# Design review of a minibinder against indolepyruvate oxidoreductase subunit IorB

The target was indolepyruvate oxidoreductase subunit IorB from Methanobacteriales.

Target sequence: MSYNIYICGVGGQGIIKTSVIIGEAAMNQGLNVVMSEIHGMSQRGGSVSTELKIGDFNSSIIPEGNADMLLSFEPIETIRGLHKVNKDSKIVYNTHPIVPSSTNVAYPSVDSITNSLKENFNHVLPIDATKLAMEAGNILSLNMVLLGAVTADDKFPLSKDTVIDAMKNNLHKKFHDLNLKAIESGYKSIKG

Starting binder sequence: MDSVEVAILSVKPGNYLARLRFRDKSGRSFDNYVQYFGPRLTYREFLDALADELAELGFDWTPQ

Here is the predicted structure of the unmutated complex.
Amino acid sequence: MSYNIYICGVGGQGIIKTSVIIGEAAMNQGLNVVMSEIHGMSQRGGSVSTELKIGDFNSSIIPEGNADMLLSFEPIETIRGLHKVNKDSKIVYNTHPIVPSSTNVAYPSVDSITNSLKENFNHVLPIDATKLAMEAGNILSLNMVLLGAVTADDKFPLSKDTVIDAMKNNLHKKFHDLNLKAIESGYKSIKG
Amino acid sequence: MDSVEVAILSVKPGNYLARLRFRDKSGRSFDNYVQYFGPRLTYREFLDALADELAELGFDWTPQ
Repeated sequence: MSYNIYICGVGGQGIIKTSVIIGEAAMNQGLNVVMSEIHGMSQRGGSVSTELKIGDFNSSIIPEGNADMLLSFEPIETIRGLHKVNKDSKIVYNTHPIVPSSTNVAYPSVDSITNSLKENFNHVLPIDATKLAMEAGNILSLNMVLLGAVTADDKFPLSKDTVIDAMKNNLHKKFHDLNLKAIESGYKSIKG
Repeated sequence: MDSVEVAILSVKPGNYLARLRFRDKSGRSFDNYVQYFGPRLTYREFLDALADELAELGFDWTPQ
């Protein structure tokens, strides 16, 4: 039995750090884990994805349609990950787009992305994780907001406390209070 | 994680693969298979990007 997470976004959003924190938390609970990362380097801020399996597995790749969760840091990147999910997968995604032009250049409507996802999937959980990270003190903590939201899922195999401990083992001490606030904010956005 | 072991598994123009083996203090480990691709991505750029990723994770790694 494995729990399969597909994580996606663009470079610089802390996707890899988040994935390693999940991996350490899994090991701390006595579970096996494997990861696969893919970096598209055609330009700055290219697509980044991570496939992560926790528990029992035979390979590092999530079969098509077999992700229990799609965790997306960027709205359009969510579409790129849909081949990994089925109708009952949890789709948790940040609703704040990255790299919009400063004026008059429209990013595709996030509301239309959300509506399309909800028409096709049973568990769609939009979160403005960028806003919550800014409220916690730093926009760069959006990864920890999203991680907190993941721990609020009842089917997720890792406890919030184990994830918090792994965060503390992987982030510099000066960031611990900030990222604890970020994790709690993400958790509450789902549970609360 | 306490340490990381890096193995370069594949070197093809524009498509590079490494295995990162993370180990805790008790000796338990997990693997992360990392692929970097791009039509003009050089081997040097791949190594630099991998070193940057590892530095962000807290590891000082220099390719041989």

All structures and binding outcomes were predicted by computation, and none was measured in the lab.

## Q35E

When introduced into the starting binder, Q35E improved predicted binding. Binder position 35, on the third strand, made backbone hydrogen bonds with target E37 and H39 both before and after the change. These contacts did not explain why a negative charge helped. The variant became the reference, the best design so far and the basis for further changes.

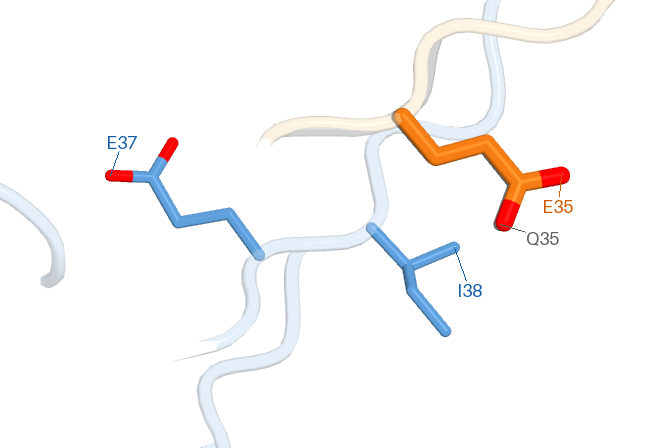
Binder Q35E near target E37 and I38, with the old side chain in gray, the new one in orange and target residues in blue. Each close-up shows one of several predicted models, with close polar atoms joined by dashes; a bond that most other predictions lack is treated as absent in the text.

## M1V/D31N/R44S

Next, M1V/D31N/R44S was examined, and predicted binding was enhanced. At the binder's N-terminus, methionine had rested against target E24 and M27. The shorter, branched valine lay against V20 and E24, kept the backbone hydrogen bond to E24 and added one to target N170. Binder N31 retained its backbone pairing with target M35, and position 44 in the helix had no lasting target contact. Binder E56 lost a backbone hydrogen bond to target K17.

A better-seated terminus was a plausible cause, although the changes were not separated. All three were carried forward in the new reference.

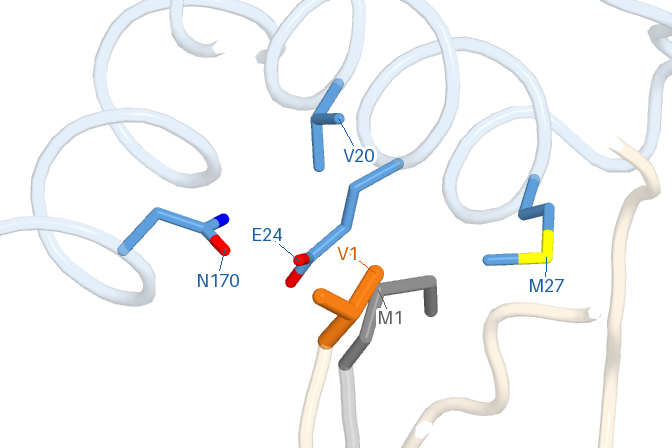
Binder M1V with target V20, E24, M27 and N170.

## N15H

Applied to the reference, N15H was about neutral for predicted binding. Neither asparagine nor histidine at this position on the binder's second strand engaged the target consistently. The reference stayed as it was.

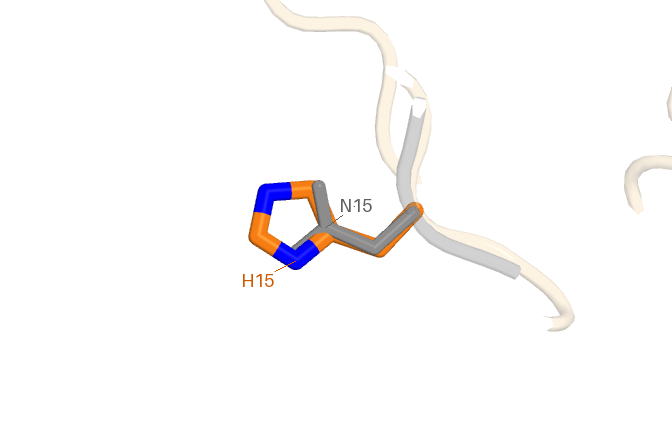
Binder N15H, with no target residue near enough to be drawn.

## R28I/Y36H

Introducing R28I/Y36H impaired predicted binding. Binder R28, on the third strand, had hydrogen-bonded to target N28 and the backbone of M27. Isoleucine, whose side chain has no polar group, kept only the packing against M27. Farther along the strand, histidine still touched target H39 but lacked the tyrosine's hydrogen bond to it and its contact with M41. Binder E53 also lost a hydrogen bond to H39. The missing polar contacts may have mattered, but neither change could be singled out, and both were dropped.

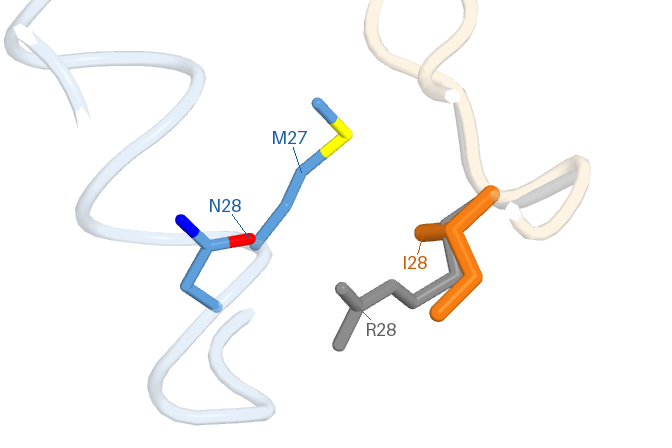
Binder R28I beside target M27 and N28.

## L57I

The next variant carried L57I, and modelled binding was essentially unaffected. From the binder's helix, leucine had reached target I16, K17 and V20. Isoleucine kept I16 and K17, gave up V20 and gained a backbone hydrogen bond to K17. This appeared to be an even trade between hydrophobic residues of equal size, and L57 was retained.

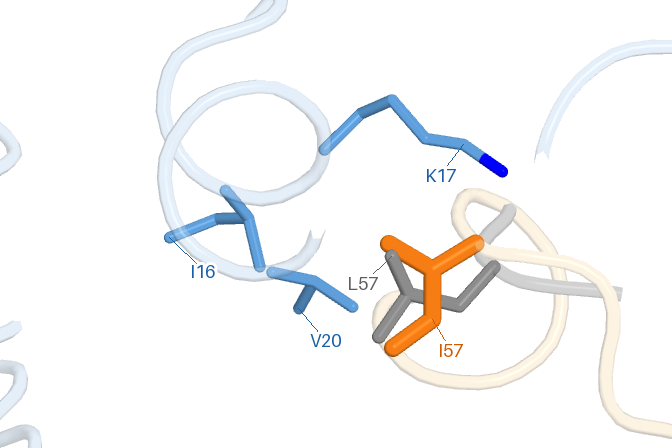
Binder L57I facing target I16, K17 and V20.

## F30Y

In the reference background, F30Y strongly disfavored predicted binding. Binder F30, on the third strand, had occupied a nonpolar patch formed by target G23, M27, V33 and M35. Tyrosine lost the M35 contact. Binder V1 and F22 also came away from target V20, and V1 lost its hydrogen bond to N170, although binder N32 gained packing against target E37.

The added hydroxyl probably fitted poorly in this patch and disturbed the neighboring contacts. The change was discarded.

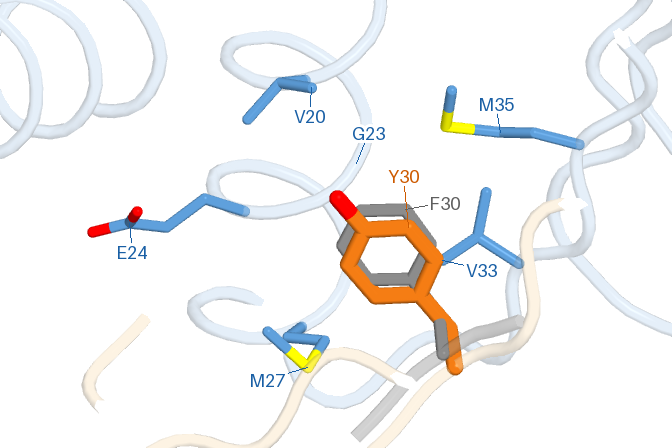
Binder F30Y among target V20, G23, E24, M27, V33 and M35.

## N31L/Y33H

When introduced together, N31L/Y33H greatly impaired predicted binding. Both third-strand positions kept their backbone pairing with the target, but histidine did not reproduce the packing of binder Y33 against target V34 and S60. Binder V1 lost its packing against target E24, and binder Y36 its hydrogen bond to H39, while binder N32 gained packing against E37. The smaller, more polar ring may have covered the target poorly, though N31L could also have contributed. Neither change was kept.

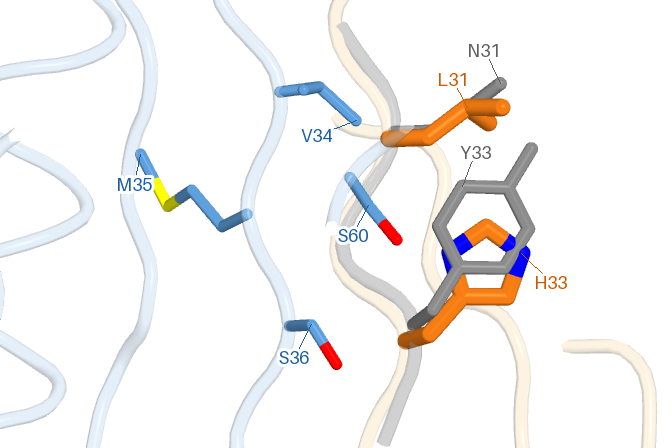
Binder N31L/Y33H with target V34, M35, S36 and S60.

## V1M/N32Q

Here V1M/N32Q was examined, and computed binding fell sharply. Methionine at the binder's terminus returned to target E24 and M27, giving up valine's contact with V20 and backbone hydrogen bond to N170. On the third strand, the longer glutamine preserved asparagine's packing against target M35 and hydrogen bond to E37. Binder E53 lost its hydrogen bond to target H39. The result fitted a preference for valine at position 1, without excluding a cost from N32Q. The reference was unchanged.

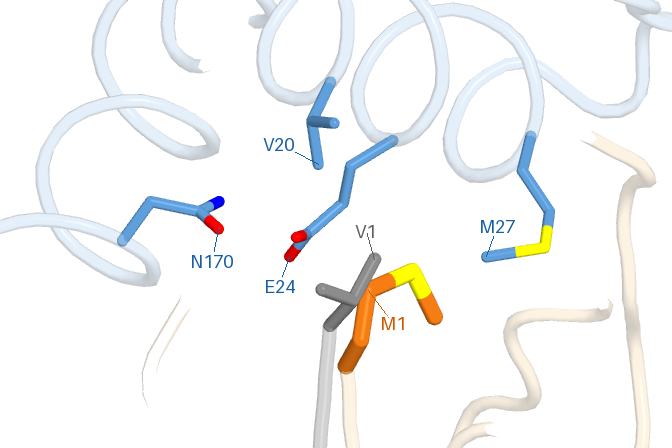
Binder V1M with target V20, E24, M27 and N170.

## Y36V

Applied to the reference, Y36V was roughly neutral for predicted binding. Valine on the binder's third strand still lay against target H39 and M41, although the hydrogen bonds from binder Y36 and E53 to H39 disappeared. Those bonds therefore seemed dispensable, at least with a residue that suits a strand and maintained the packing. Y36 stayed in the reference.

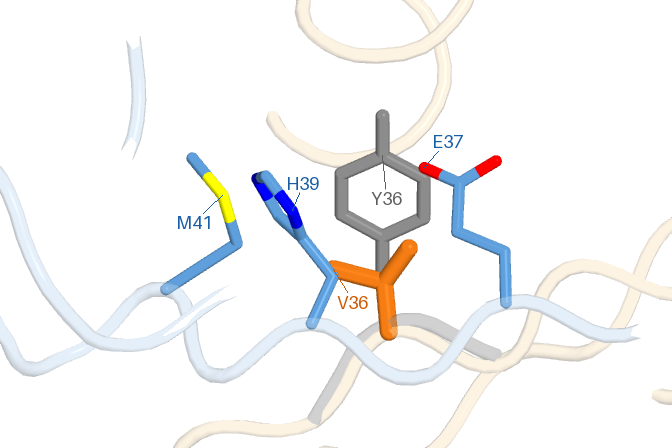
Binder Y36V near target E37, H39 and M41.

## D2E

Introducing D2E had no appreciable effect on predicted binding. The change lengthened an acidic side chain on the binder's first strand, where neither residue made a persistent target contact. It was not carried forward.

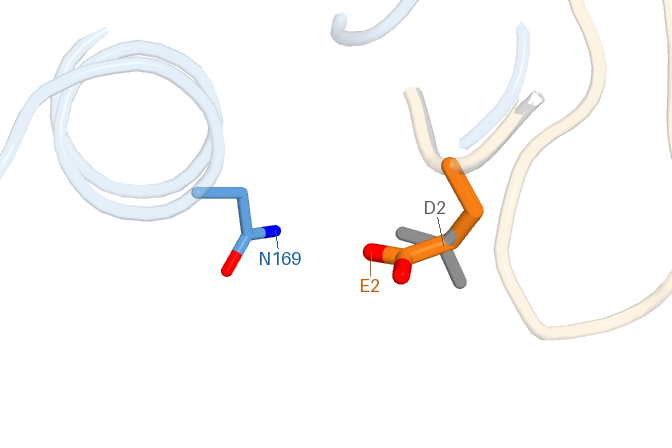
Binder D2E with target N169.

## E35W/G38Y/A49M

The combination E35W/G38Y/A49M was examined next. Predicted binding was greatly diminished, and the binder adopted a different pose. Binder E35 had paired through its backbone with target E37 and H39, whereas tryptophan paired with M35 and lay against V20 and M35.

Binder loop position 38, previously without a stable contact, now met target N32, V33 and V34 and hydrogen-bonded to the backbone of target F57. In the binder's helix, A49 had only grazed target M41, while methionine reached N58. The added bulk may have disfavored the original strand alignment, but no single change could be blamed. All were discarded.

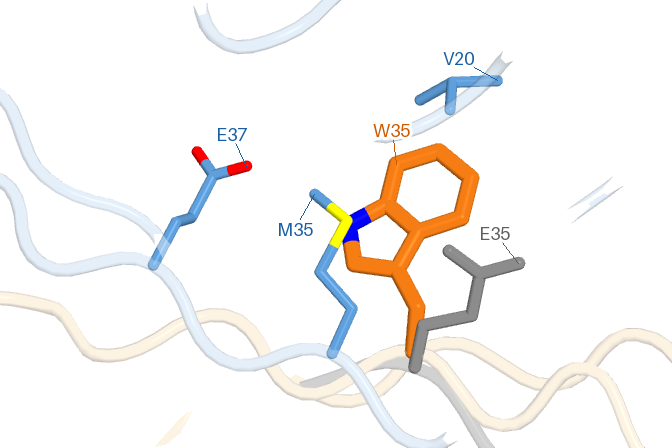
Binder E35W near target V20, M35 and E37, with the old binder superimposed on the new pose.

## S29L/F30Q

Made in the reference, S29L/F30Q strongly disfavored modelled binding and also altered the pose. Binder S29 had brushed target M27, and leucine found no regular partner. Glutamine at position 30 left the patch of target G23, M27, V33 and M35 and only skimmed H39. Replacing an aromatic ring with a polar amide probably removed a hydrophobic anchor, although S29L was not tested separately. The pair was not kept.

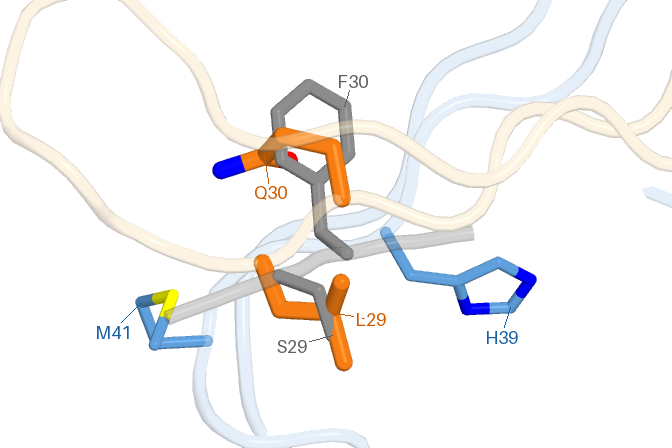
Binder S29L/F30Q near target H39 and M41, with the old binder superimposed on the new pose.

## V1Y/L41F

When introduced into the binder, V1Y/L41F severely impaired predicted binding. The terminal tyrosine covered target V20, E24 and M27 but lacked valine's backbone hydrogen bonds to E24 and N170. At binder loop position 41, phenylalanine touched target M41 as leucine had.

Elsewhere, binder F22 lost contact with target V20, binder Y36 its hydrogen bond to H39, and binder F37 its backbone pairing with M41. One or both larger rings may have pushed the binder out of its close fit. Both changes were dropped.

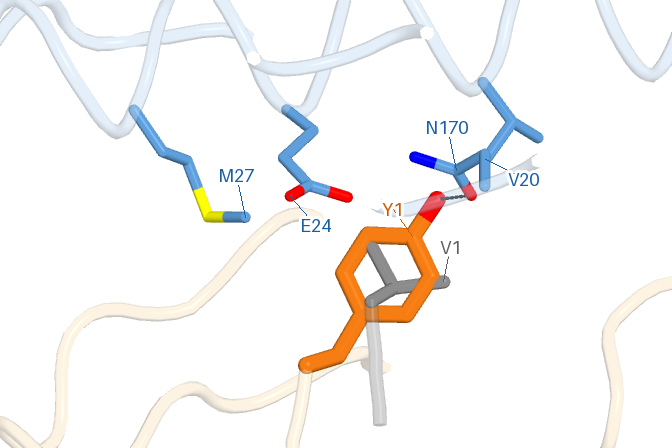
Binder V1Y with target V20, E24, M27 and N170.

## V1H

V1H was examined alone, and predicted binding was much diminished. Histidine kept the packing against target V20 and E24 and the backbone hydrogen bond to E24, but lost the bond to N170. Binder D24 also lost contact with target M27, and binder E53 its hydrogen bond to H39.

This variant isolated the sensitivity of position 1. Methionine, tyrosine and histidine all lacked the N170 bond, suggesting that compact valine let the terminal backbone sit more favorably. V1 was retained.

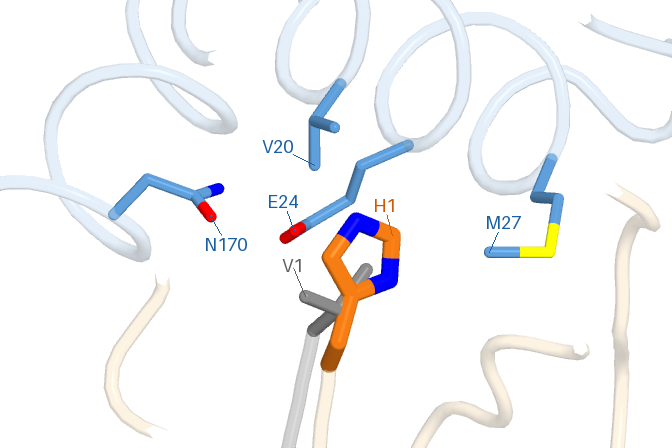
Binder V1H with target V20, E24, M27 and N170.

## K12R/D24N

Applied to the reference, K12R/D24N favored predicted binding. On the binder's second strand, asparagine kept aspartate's packing against target M27 and added a hydrogen bond to target N28, while binder R28 lost its own bond to that residue. An amide can both donate and accept hydrogen bonds, which may have suited this partner.

Binder position 12, on the first strand, had no sustained target contact with either residue. D24N thus offered the more direct explanation, but its effect was not isolated. Both changes entered the new reference.

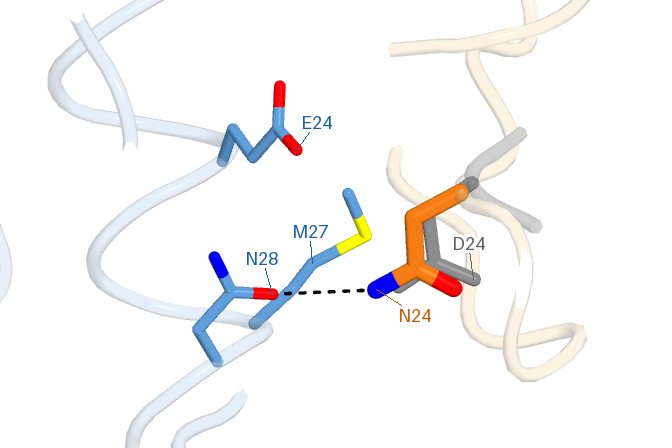
Binder D24N beside target E24, M27 and N28.

## E35L/L57V

Introducing E35L/L57V impaired computed binding. Leucine at binder position 35 preserved the backbone pairing with target E37 and H39. In the helix, valine reached only target I16, where leucine had also met K17 and V20. The shorter side chain probably covered too little of the target helix. E35L may have contributed too, since Q35E had mattered without altering that position's contacts. Neither change was adopted.

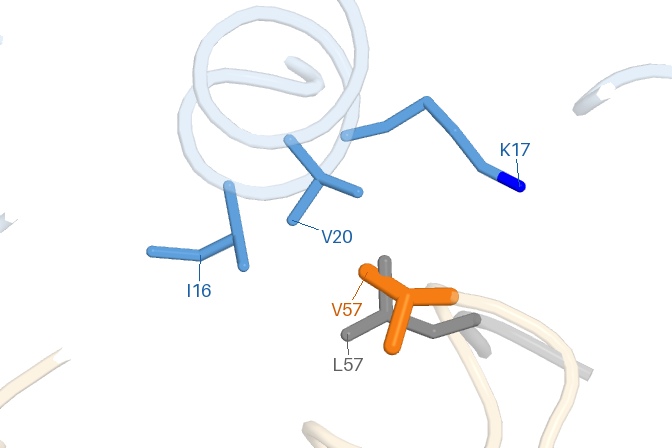
Binder L57V facing target I16, K17 and V20.

## F30L/Y36N/L41I

Here F30L/Y36N/L41I was examined, and predicted binding was diminished. Leucine at binder position 30 kept the contacts with target G23, M27, V33 and M35 and added V34. Asparagine at position 36 scarcely reached target H39, which tyrosine had both leaned on and hydrogen-bonded. Binder loop position 41 had no consistent contact in either this variant or the current reference, and binder F37 lost its backbone pairing with target M41.

Loosening at this end of the strand was a plausible cause, though a cost from losing the F30 ring remained possible. The reference stood.

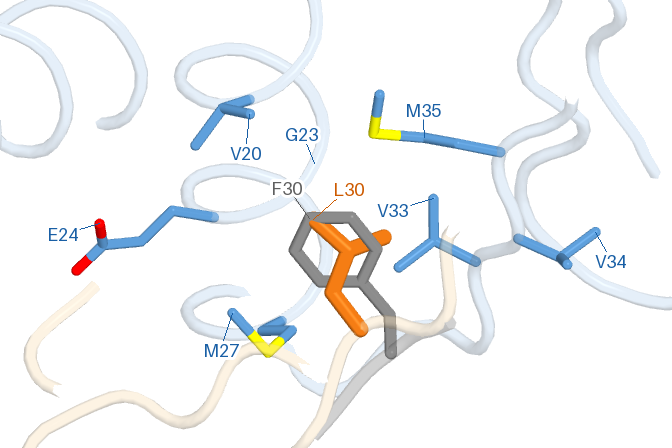
Binder F30L among target V20, G23, E24, M27, V33, V34 and M35.

## L57W

Placed in the reference, L57W disfavored predicted binding. Tryptophan kept contact with target K17 and V20 and reached N170, but left I16. Binder E53 also lost I16, and binder V1 lost target V20, which binder F30 now touched. The large indole seemed to disrupt the packing around the target helix, and the change was not kept.

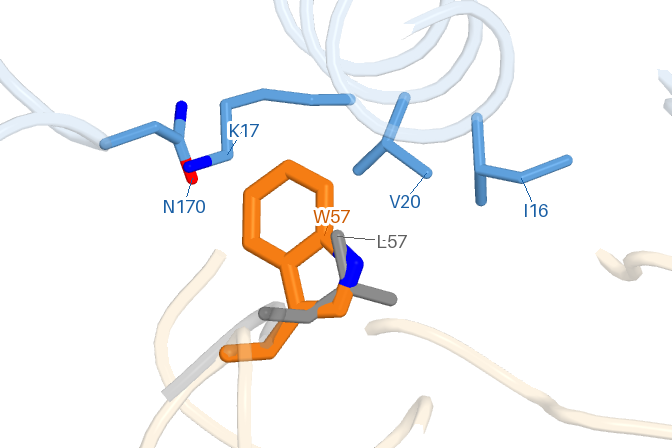
Binder L57W with target I16, K17, V20 and N170.

## The final design: M1V/K12R/D24N/D31N/Q35E/R44S

The best design was the reference established by K12R/D24N, which also carried Q35E and M1V/D31N/R44S. Its predicted binding was far better than that of the starting binder, and its interface was modelled with confidence.

Final binder sequence: VDSVEVAILSVRPGNYLARLRFRNKSGRSFNNYVEYFGPRLTYSEFLDALADELAELGFDWTPQ

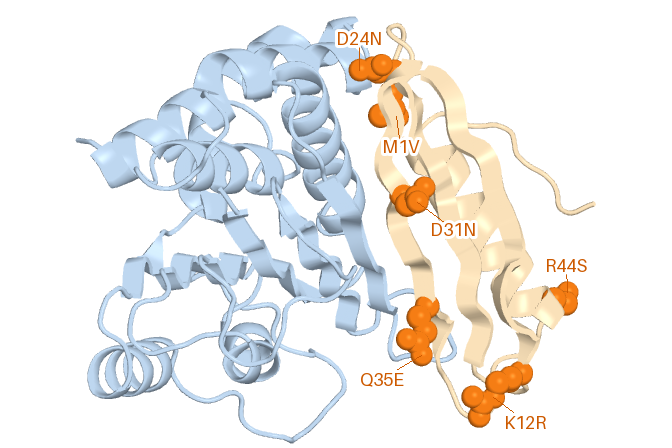
The whole final complex, with the target in pale blue, the binder in pale orange and side chains that differ from the start as orange spheres.

## What the predictions favored against IorB

The predictions favored a binder whose third strand paired, through the backbone of positions 31, 33, 35 and 37, with target M35, E37, H39 and M41. Along it, binder F30 supplied a nonpolar ring for the patch of target G23, M27, V33 and M35. Binder Y33 covered target V34 and S60, and binder N32 hydrogen-bonded to target E37, although neither was changed alone. Position 36 accepted tyrosine or valine against target H39. Position 35 did better with glutamate than glutamine, for reasons the contacts did not reveal.

Against the target helix, the favored binder residues were a compact valine at position 1, with backbone hydrogen bonds to target E24 and N170, and a medium-sized aliphatic side chain, leucine or isoleucine, at position 57. The best design also placed binder F22 against target V20 and the amide of binder N24 beside target N28.

The clearest things to avoid, each shown by a single change, were tyrosine at binder position 30, histidine at 1 and tryptophan at 57. Combined changes argued less directly against other large residues at 1, glutamine at 30, histidine at 33, histidine or asparagine at 36, and valine at 57. New contacts from bulky side chains did not compensate, in the predictions, for losing the original strand alignment and the close packing around it.